# Changes to a nanobody against a Ferrovibrio DUF3293 protein

The target was a DUF3293 domain-containing protein from Ferrovibrio: MRGYRATTYAVTLPAKNHIDCEMLGLRLDENSPQADTFLKTVKAQSITCLNAWNPQSRVLNVTRNMAAHQRLRRDLAGYTALPHLGVPDRSTWRPEPGFAVLDLETEKAMALAQRHGQFGIVRYERGGIAELILTRLALK

The starting nanobody, numbered sequentially like the target, was: QLQLVESGGGLVQAGGSMRLSCAASGTIINFLFGWHRQAPGKQRELVAKILPRLTFYDDSVKGRFTISRDNTKNTVYLQMNSLKVEDTAVYYCAAINLENLLAEYWGQGTQVTVSS

This is the structural model for those sequences.
């Protein structure tokens, strides 16, 4: 669980110009005025970061991880899902991609994370802080 | 499809500075870039990486190295200060397309030699 606190949860926002890429970063137990402004602008209440990469923290090759990533994308049909990267403070080359999903219900997020062998999700509600919610896999 | 060419390597005395450049053949706005290095007999290791707005460094180079990007020139830089003999390596520029994570590109490398 220490690795989750040593990670920036990056979310790619829609670009406003052709030169710059807009991106916000969430840190556990911190508020994010940038996230609050974005959520207010798009009239959403929460962002939930989840992924399917390296299930159960077992390193897989990129092809297998991309297959899991695409399965998660299909599971999120019907939601607004933005690109997400988990970026550990310690440098690792390959990013762990995922989705930052607007207004995803916590129960569904937990079910998806469990299905994809993930130990937790990161949830930010407008006006709050970024919180880690552990799955059953992490609590065993 | 993306070609990367490193430049700026060479010989430098310990305590000195050097700037590496990585010129890309196309737009870089949606790419993750990294500088890696490989010393003789060692495995290649990530030194620094840069997302569009975020930078990350290996602990061994924090405070001495700075990665940066210029999207208008399609170029990524590594400024290396307070160089140590342990920094001697071939330095490689690499990129991953954030819109297609299977698309990964590598440069040919540039030698950096730090003498005491």
């Amino acid at each position: 669980m220490r690795g989750y606190r040593a990670t920036t949860y990056a979310v790619t926002l829609p670009a406003k110009n052709h030169i710059d890429c807009e991106m916000l970063g969430l840190r556990l137990d911190e508020n994010s005025p940038q996230a609050d402004t974005f959520l207010k602008t798009v009239k959403a209440q929460s962002i939930t970061c989840l992924n399917a990469w390296n299930p159960q923290s077992r390193v897989l090759n990129v092809t297998r991880n991309m297959a899991a990533h695409q399965r998660l994308r299909r599971d999120l049909a019907g939601y607004t899902a933005l690109p997400h990267l988990g970026v550990p403070d310690r440098s690792t080359w390959r990013p762990e991609p995922g989705f930052a999903v607007l207004d995803l219900e916590t129960e569904k997020a937990m079910a998806l994370a469990q299905r994809h062998g993930q130990f937790g999700i990161v949830r930010y509600e407008r006006g709050g802080i970024a919180e880690l919610i552990l799955t059953r896999l992490a609590l065993k | 499809q993306l070609q990367l060419v490193e430049s700026g390597g060479g010989l430098v005395q310990a305590g000195g500075s050097m700037r590496l450049s990585c010129a890309a053949s196309g737009t870089i706005i949606n790419f993750l870039f990294g500088w890696h290095r490989q010393a003789p007999g060692k495995q290649r290791e990530l030194v620094a990486k840069i997302l569009p707005r975020l930078t990350f460094y290996d602990d061994s180079v924090k405070g001495r190295f700075t990665i940066s990007r210029d999207n208008t020139k399609n170029t990524v830089y590594l400024q290396m200060n307070s160089l140590k003999v342990e920094d001697t390596a071939v330095y490689y520029c690499a990129a991953i397309n954030l819109e297609n994570l299977l698309a990964e590109y590598w440069g040919q490398g540039t030698q950096v030699t730090v003498s005491s």

All structures and changes in binding described here were predicted by computation, and none was measured.

## G34P, L101D and E104R

In the binder, G34 grazed target W93, L101 rested on target M66 and P97, and E104 hydrogen-bonded to target W93 and formed a salt bridge with R94. Changing all three gave a large predicted loss, so the starting design remained the parent sequence. No reliable pose emerged, but arginine facing target R94 would plausibly turn attraction into repulsion.

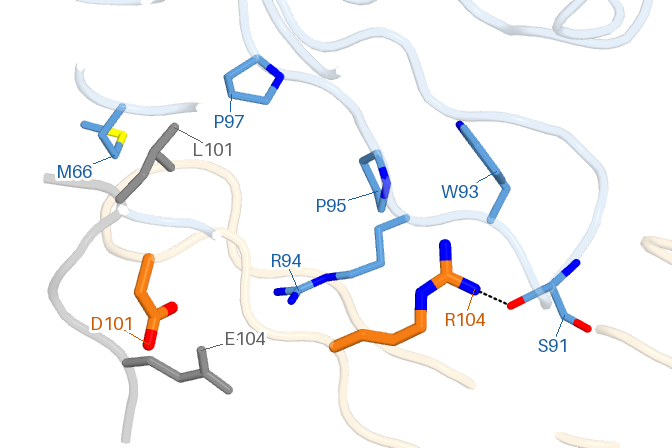
L101D and E104R near target M66, W93, R94 and P97, with old side chains gray, new ones orange and target residues blue. Each close-up shows one of several predicted models, with close polar atoms joined by dashes; the description keeps to bonds found in a majority of the models.

## L32R, G34E and K49A

L32 lay against target W93 and P95, G34 was beside W93, and K49 hydrogen-bonded to the target's T92 backbone. This variant was expected to reduce affinity sharply. It could not be placed confidently; new charges around the tryptophan and a lost hydrogen bond may both have contributed.

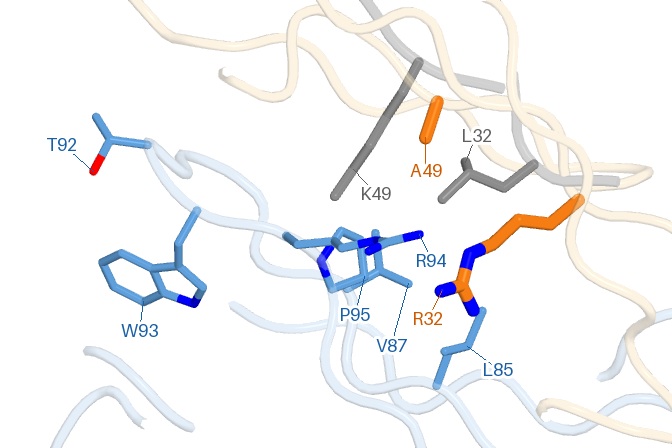
L32R and K49A near target T92, W93 and P95.

## I29V, L32M, R53N and L102A

I29 contacted target I19 and D20, L32 target W93 and P95, R53 target M23, and L102 target V62 and M66. The result was a predicted gain, and this variant became the parent sequence.

N53 added a hydrogen bond to the target's M23 backbone, and binder D58 gained one to target S91. M32 kept leucine's partners, V29 kept only I19, and A102 merely brushed target R94, while binder L101 also left M66. The new bonds may have outweighed the lost packing, although no change was tested alone.

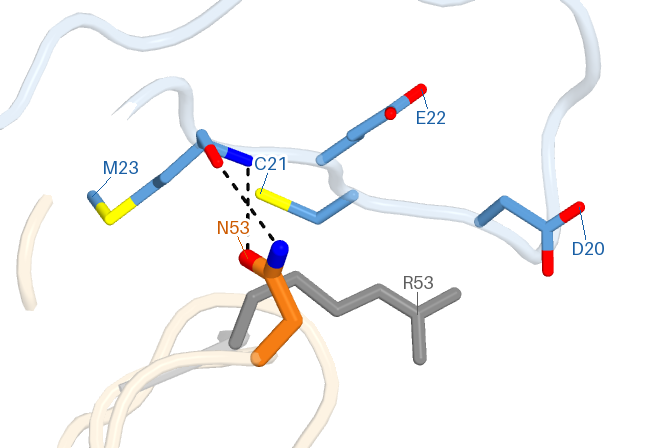
R53N beside target C21, E22 and M23.

## F56L and A94D

F56 sat on target T8 and V87, and A94 on target W93. A large predicted loss followed, with no dependable model of the complex. Burying a carboxylate against tryptophan was probably costly, and leucine may have covered less surface than the ring.

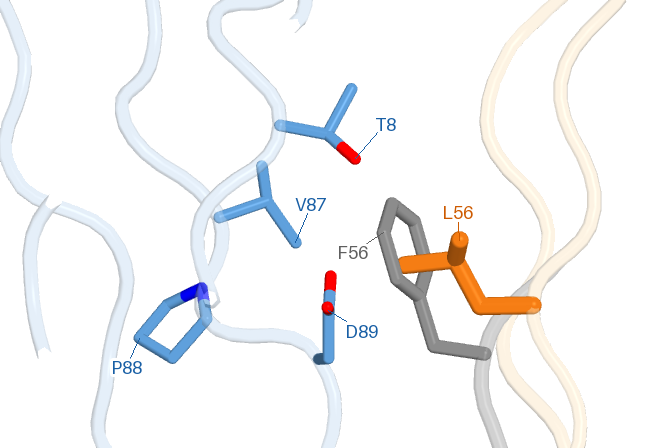
F56L near target T8 and V87.

## F56Y and D58L

F56 covered target T8 and V87, while D58 hydrogen-bonded to target S91. The pair of changes was expected to reduce affinity. Y56 shifted to target D89, and L58 could not make the hydrogen bond; either could explain the result.

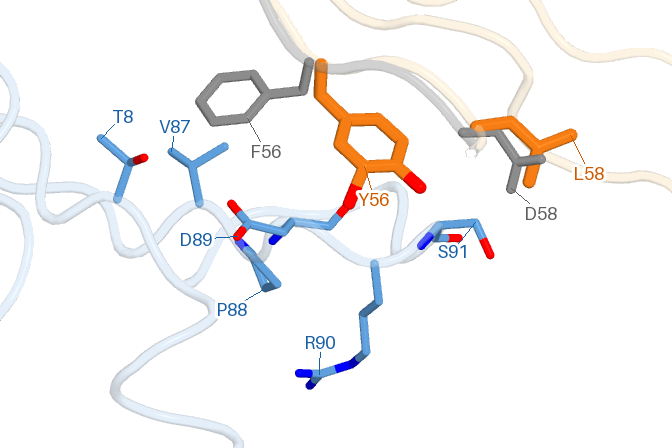
F56Y and D58L near target T8, V87, D89 and S91.

## V29T, P52L, F56N and A95S

V29 touched target I19, P52 target C21 and M23, and F56 target T8 and V87; A95 only skimmed target W93. The variant showed a predicted loss. T29 reached target H18 and C21, bonding to the H18 backbone, while L52 and S95 kept similar contacts. N56 gave up the ring's packing, which seemed the likeliest cost.

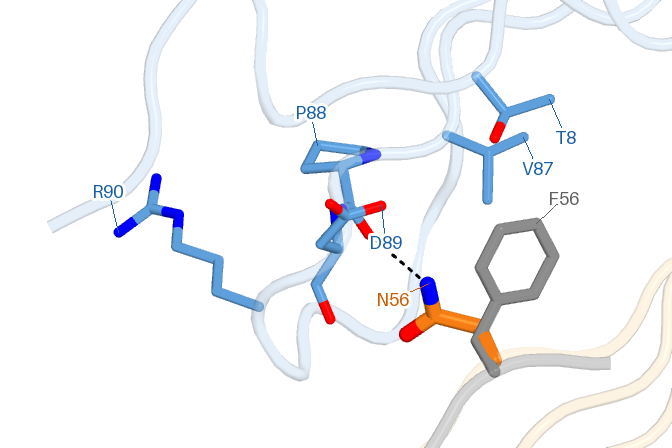
F56N near target T8, V87, P88 and D89.

## F33H, N53P and I96T

F33 lightly touched target W93, N53 bonded to the target's M23 backbone, and I96 lay on target W93 and R94. Predicted binding fell steeply, and the pose was uncertain. Proline cannot donate a hydrogen bond, and the other changes may have weakened hydrophobic packing.

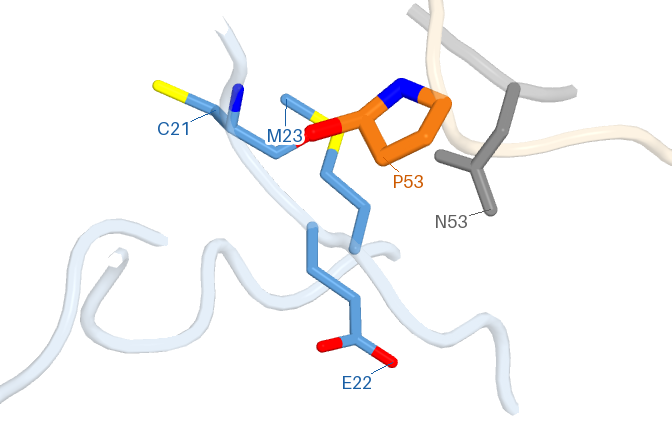
N53P beside target C21, E22 and M23.

## I96V and L98T

In CDR3, I96 met target W93 and R94, and L98 met target L85. Shortening both produced a predicted loss. T98 still reached L85, but V96 no longer packed against R94, suggesting that this surface preferred fuller hydrophobic side chains.

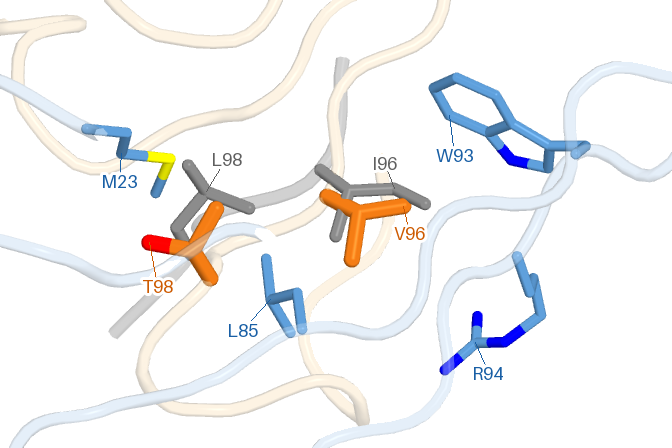
I96V and L98T near target L85, W93 and R94.

## M32L and A95W

M32 rested on target W93 and P95, whereas A95 scarcely reached W93. These changes were expected to reduce affinity. L32 kept the same partners, W95 added no packing, and binder D58 lost its bond to target S91. The bulky tryptophan may have disturbed the base of CDR3, though its effect was not separated from M32L.

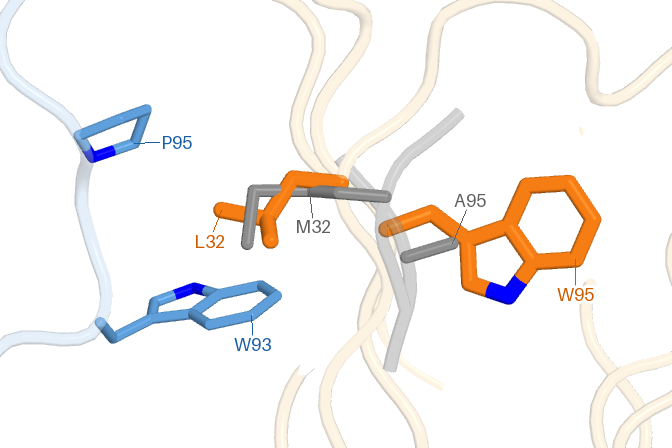
M32L and A95W near target W93 and P95.

## F33S, L54Q and D58N

F33 grazed target W93, L54 contacted target M23, and D58 bonded to target S91. The predicted loss was large. Q54 moved to target V87, N58 made no lasting contact, and binder F56 left target T8. New packing by binder K49 on target W93 and binder L101 on target W53 apparently could not offset a loosened CDR2.

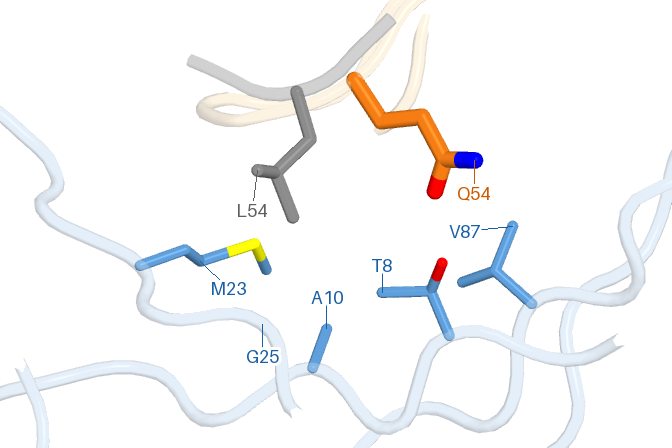
L54Q near target A10, M23 and V87.

## N30R and P52G

N30 had only slight contact with target C21, while P52 sat against C21 and M23. The variant brought a predicted gain and was carried forward as the parent sequence. R30 only brushed target A15 and D20, and G52 hardly touched proline's former partners, so the contacts did not explain the gain. Glycine may have let CDR2 settle more comfortably.

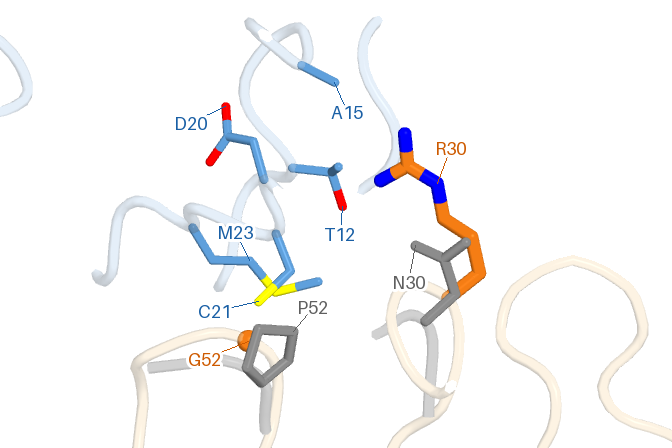
P52G and N30R near target A15, D20, C21 and M23.

## L51D, N53E, F56M and Y57L

L51 lay on target M23 and L85, N53 bonded to the M23 backbone, F56 covered target T8 and V87, and Y57 skimmed target D89. Together the changes were expected to reduce affinity greatly. D51 lost L85, E53 lost the bond, M56 traded T8 for D89, and L57 had no stable partner. Despite some added CDR3 packing, acidic groups probably suited this hydrophobic patch poorly.

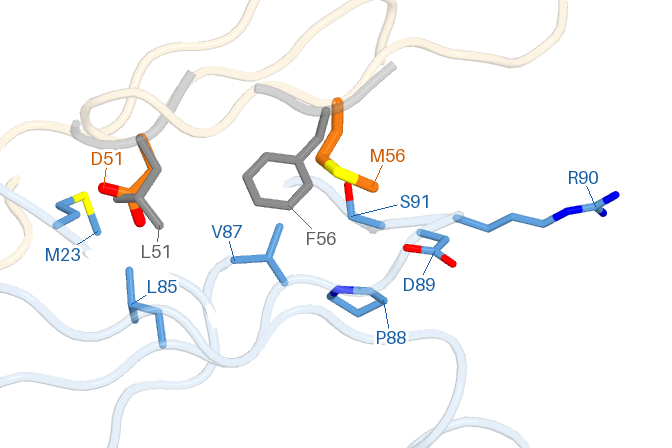
F56M and L51D near target M23, L85, V87 and D89.

## F56Q, I96Q and A102Y

F56 contacted target T8 and V87, I96 target W93 and R94, and A102, only faintly, target V62 and R94. The outcome was a large predicted loss. Q56 bonded to the V87 backbone and Y102 packed against target W53 and V62, but Q96 kept only W93, and binder L101 lost its backbone bond to R94. The glutamines seemed poor substitutes for nonpolar surface.

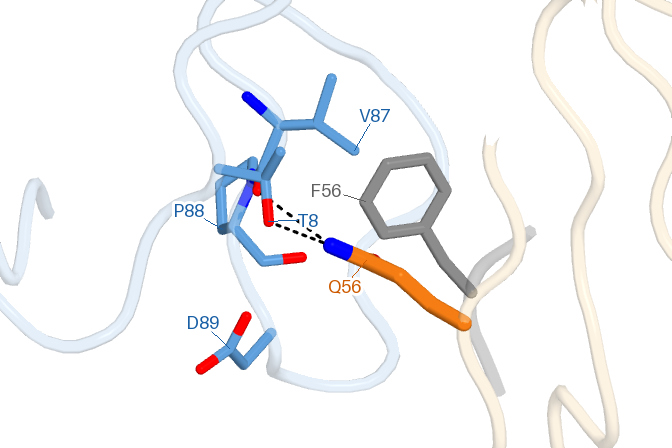
F56Q near target T8 and V87.

## M32T, N53H and L54Y

M32 touched target W93 and P95, N53 bonded to the target's M23 backbone, and L54 nestled among target A10, M23 and G25. Binding was predicted to weaken. Y54 bonded to the G25 backbone, but T32 and H53 retained only marginal contacts, and binder F56 lost target T8. The variant probably surrendered more than it recovered.

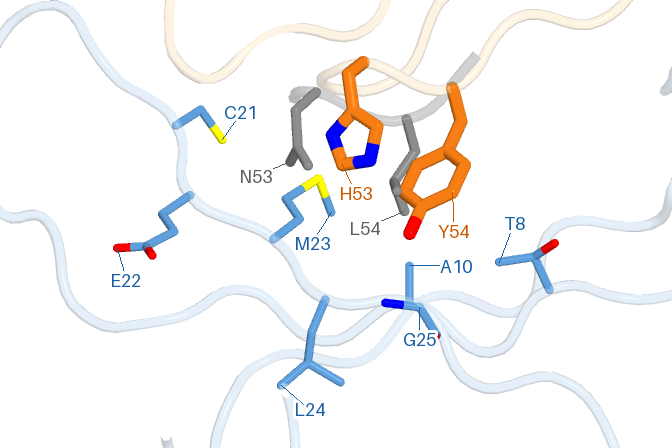
L54Y and N53H near target A10, M23 and G25.

## R30Y, K49V, G52W and N53V

R30 brushed target A15 and D20, and G52 target C21 and M23; K49 and N53 bonded to the target backbone at T92 and M23, respectively. A large predicted loss resulted, without a trustworthy pose. Valine side chains could make neither bond, and tryptophan may have crowded CDR2.

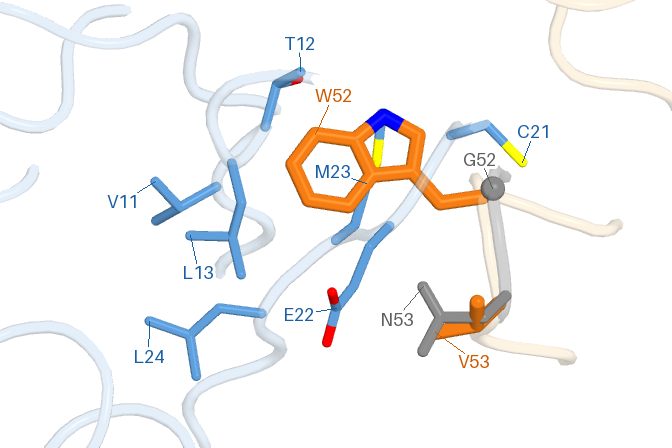
G52W and N53V, laid onto the parent's pose, near target C21, E22 and M23.

## F56Y and A95Y

F56 rested on target T8 and V87, and A95 was at the edge of target W93. This pair was expected to reduce affinity substantially. Y56 kept only V87, and Y95 gained no packing. Lost T8 contact and bulk at position 95 were both plausible causes, but the contacts hardly explained the size of the drop.

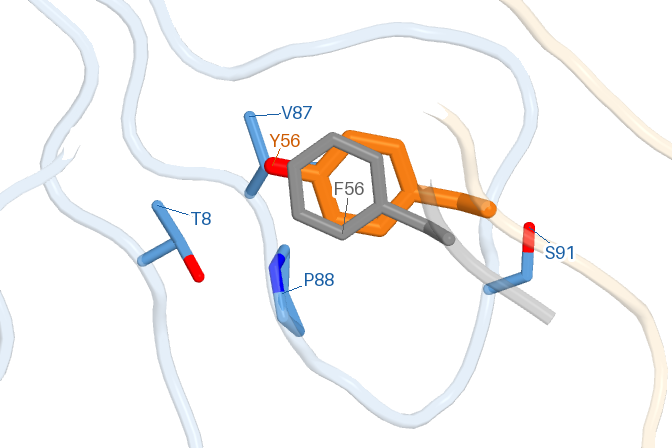
F56Y near target T8, V87 and P88.

## I96L, N100D and L101F

I96 lay on target W93 and R94, N100 had no persistent contact, and L101 touched target P97 while its backbone bonded to R94. These changes were expected to enhance affinity, and the variant became the parent sequence.

F101 kept both interactions and also reached target W53 and L85. L96 retained isoleucine's partners, and D100 grazed target V62 and M66. Binder L46, N53 and E104 gained packing on target T92, E22 and W93, respectively. The ring plausibly filled a hydrophobic hollow better, though its contribution was not isolated.

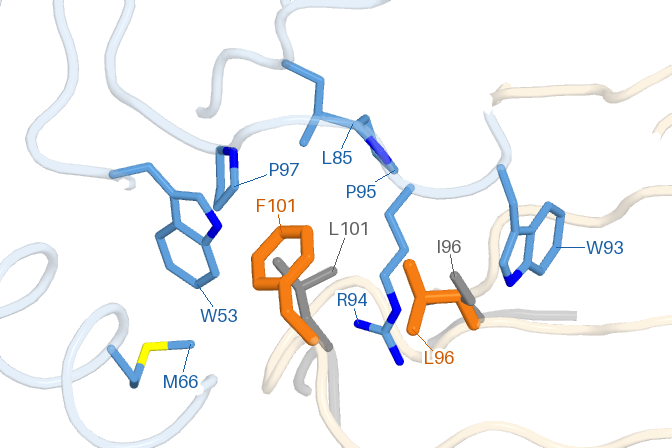
L101F and I96L near target W53, L85, W93, R94 and P97.

## N53Q, F56I, D58N and F101G

N53 and D58 hydrogen-bonded to target M23 and S91, respectively; F56 covered target T8 and V87, and F101 target W53, L85 and P97. The variant suffered a large predicted loss. Both bonds disappeared, I56 moved to target D89, G101 kept only its backbone bond to target R94, and binder L54 left target A10 and M23. Removing both rings and both bonds probably weakened several patches at once.

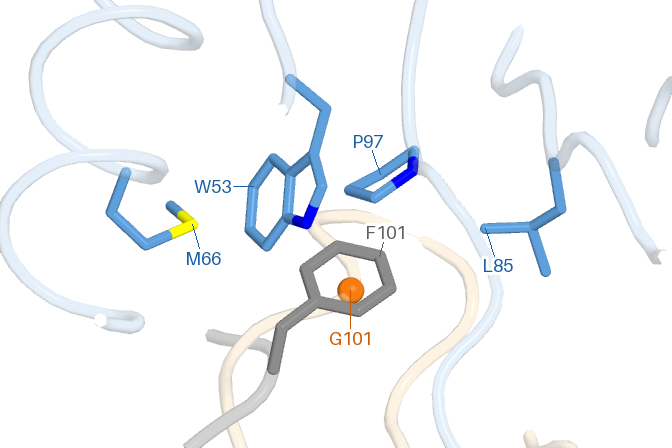
F101G near target W53, L85 and P97.

## The combined changes and what the predictions favored

The best design carried I29V, N30R, L32M, P52G, R53N, I96L, N100D, L101F and L102A, with a confidently modelled interface and a large predicted gain over the start: QLQLVESGGGLVQAGGSMRLSCAASGTIVRFMFGWHRQAPGKQRELVAKILGNLTFYDDSVKGRFTISRDNTKNTVYLQMNSLKVEDTAVYYCAALNLEDFAAEYWGQGTQVTVSS

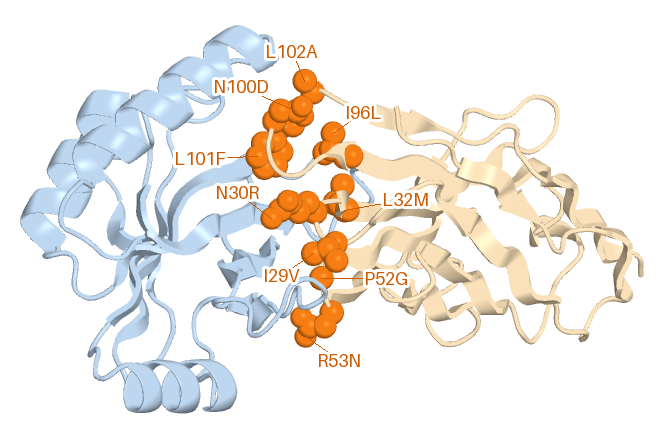
The final complex, with the target pale blue, the binder pale orange and side chains that differ from the start as orange spheres.

The predictions favored enclosing target W93 with binder M32, H36, L46, A94 and L96. Binder L51, L54 and L98 supplied hydrophobic cover for target M23 and L85. Phenylalanine was favored at binder 101, against target W53, L85 and P97, and at 56, against target T8 and V87. Every variant replacing F56 gave a predicted loss, although each carried other changes.

The favored polar anchors were binder K49 and N53 on the target backbone, D58 on target S91, and E104 on target W93 and R94. Small residues were accommodated at binder 52 and 102. The predictions argued against new charges at binder 32, 34, 51 or 94, polar replacements at 54 or 96, bulk at 95, and loss of those anchors, with the caution that all these preferences were inferred from changes made in combination.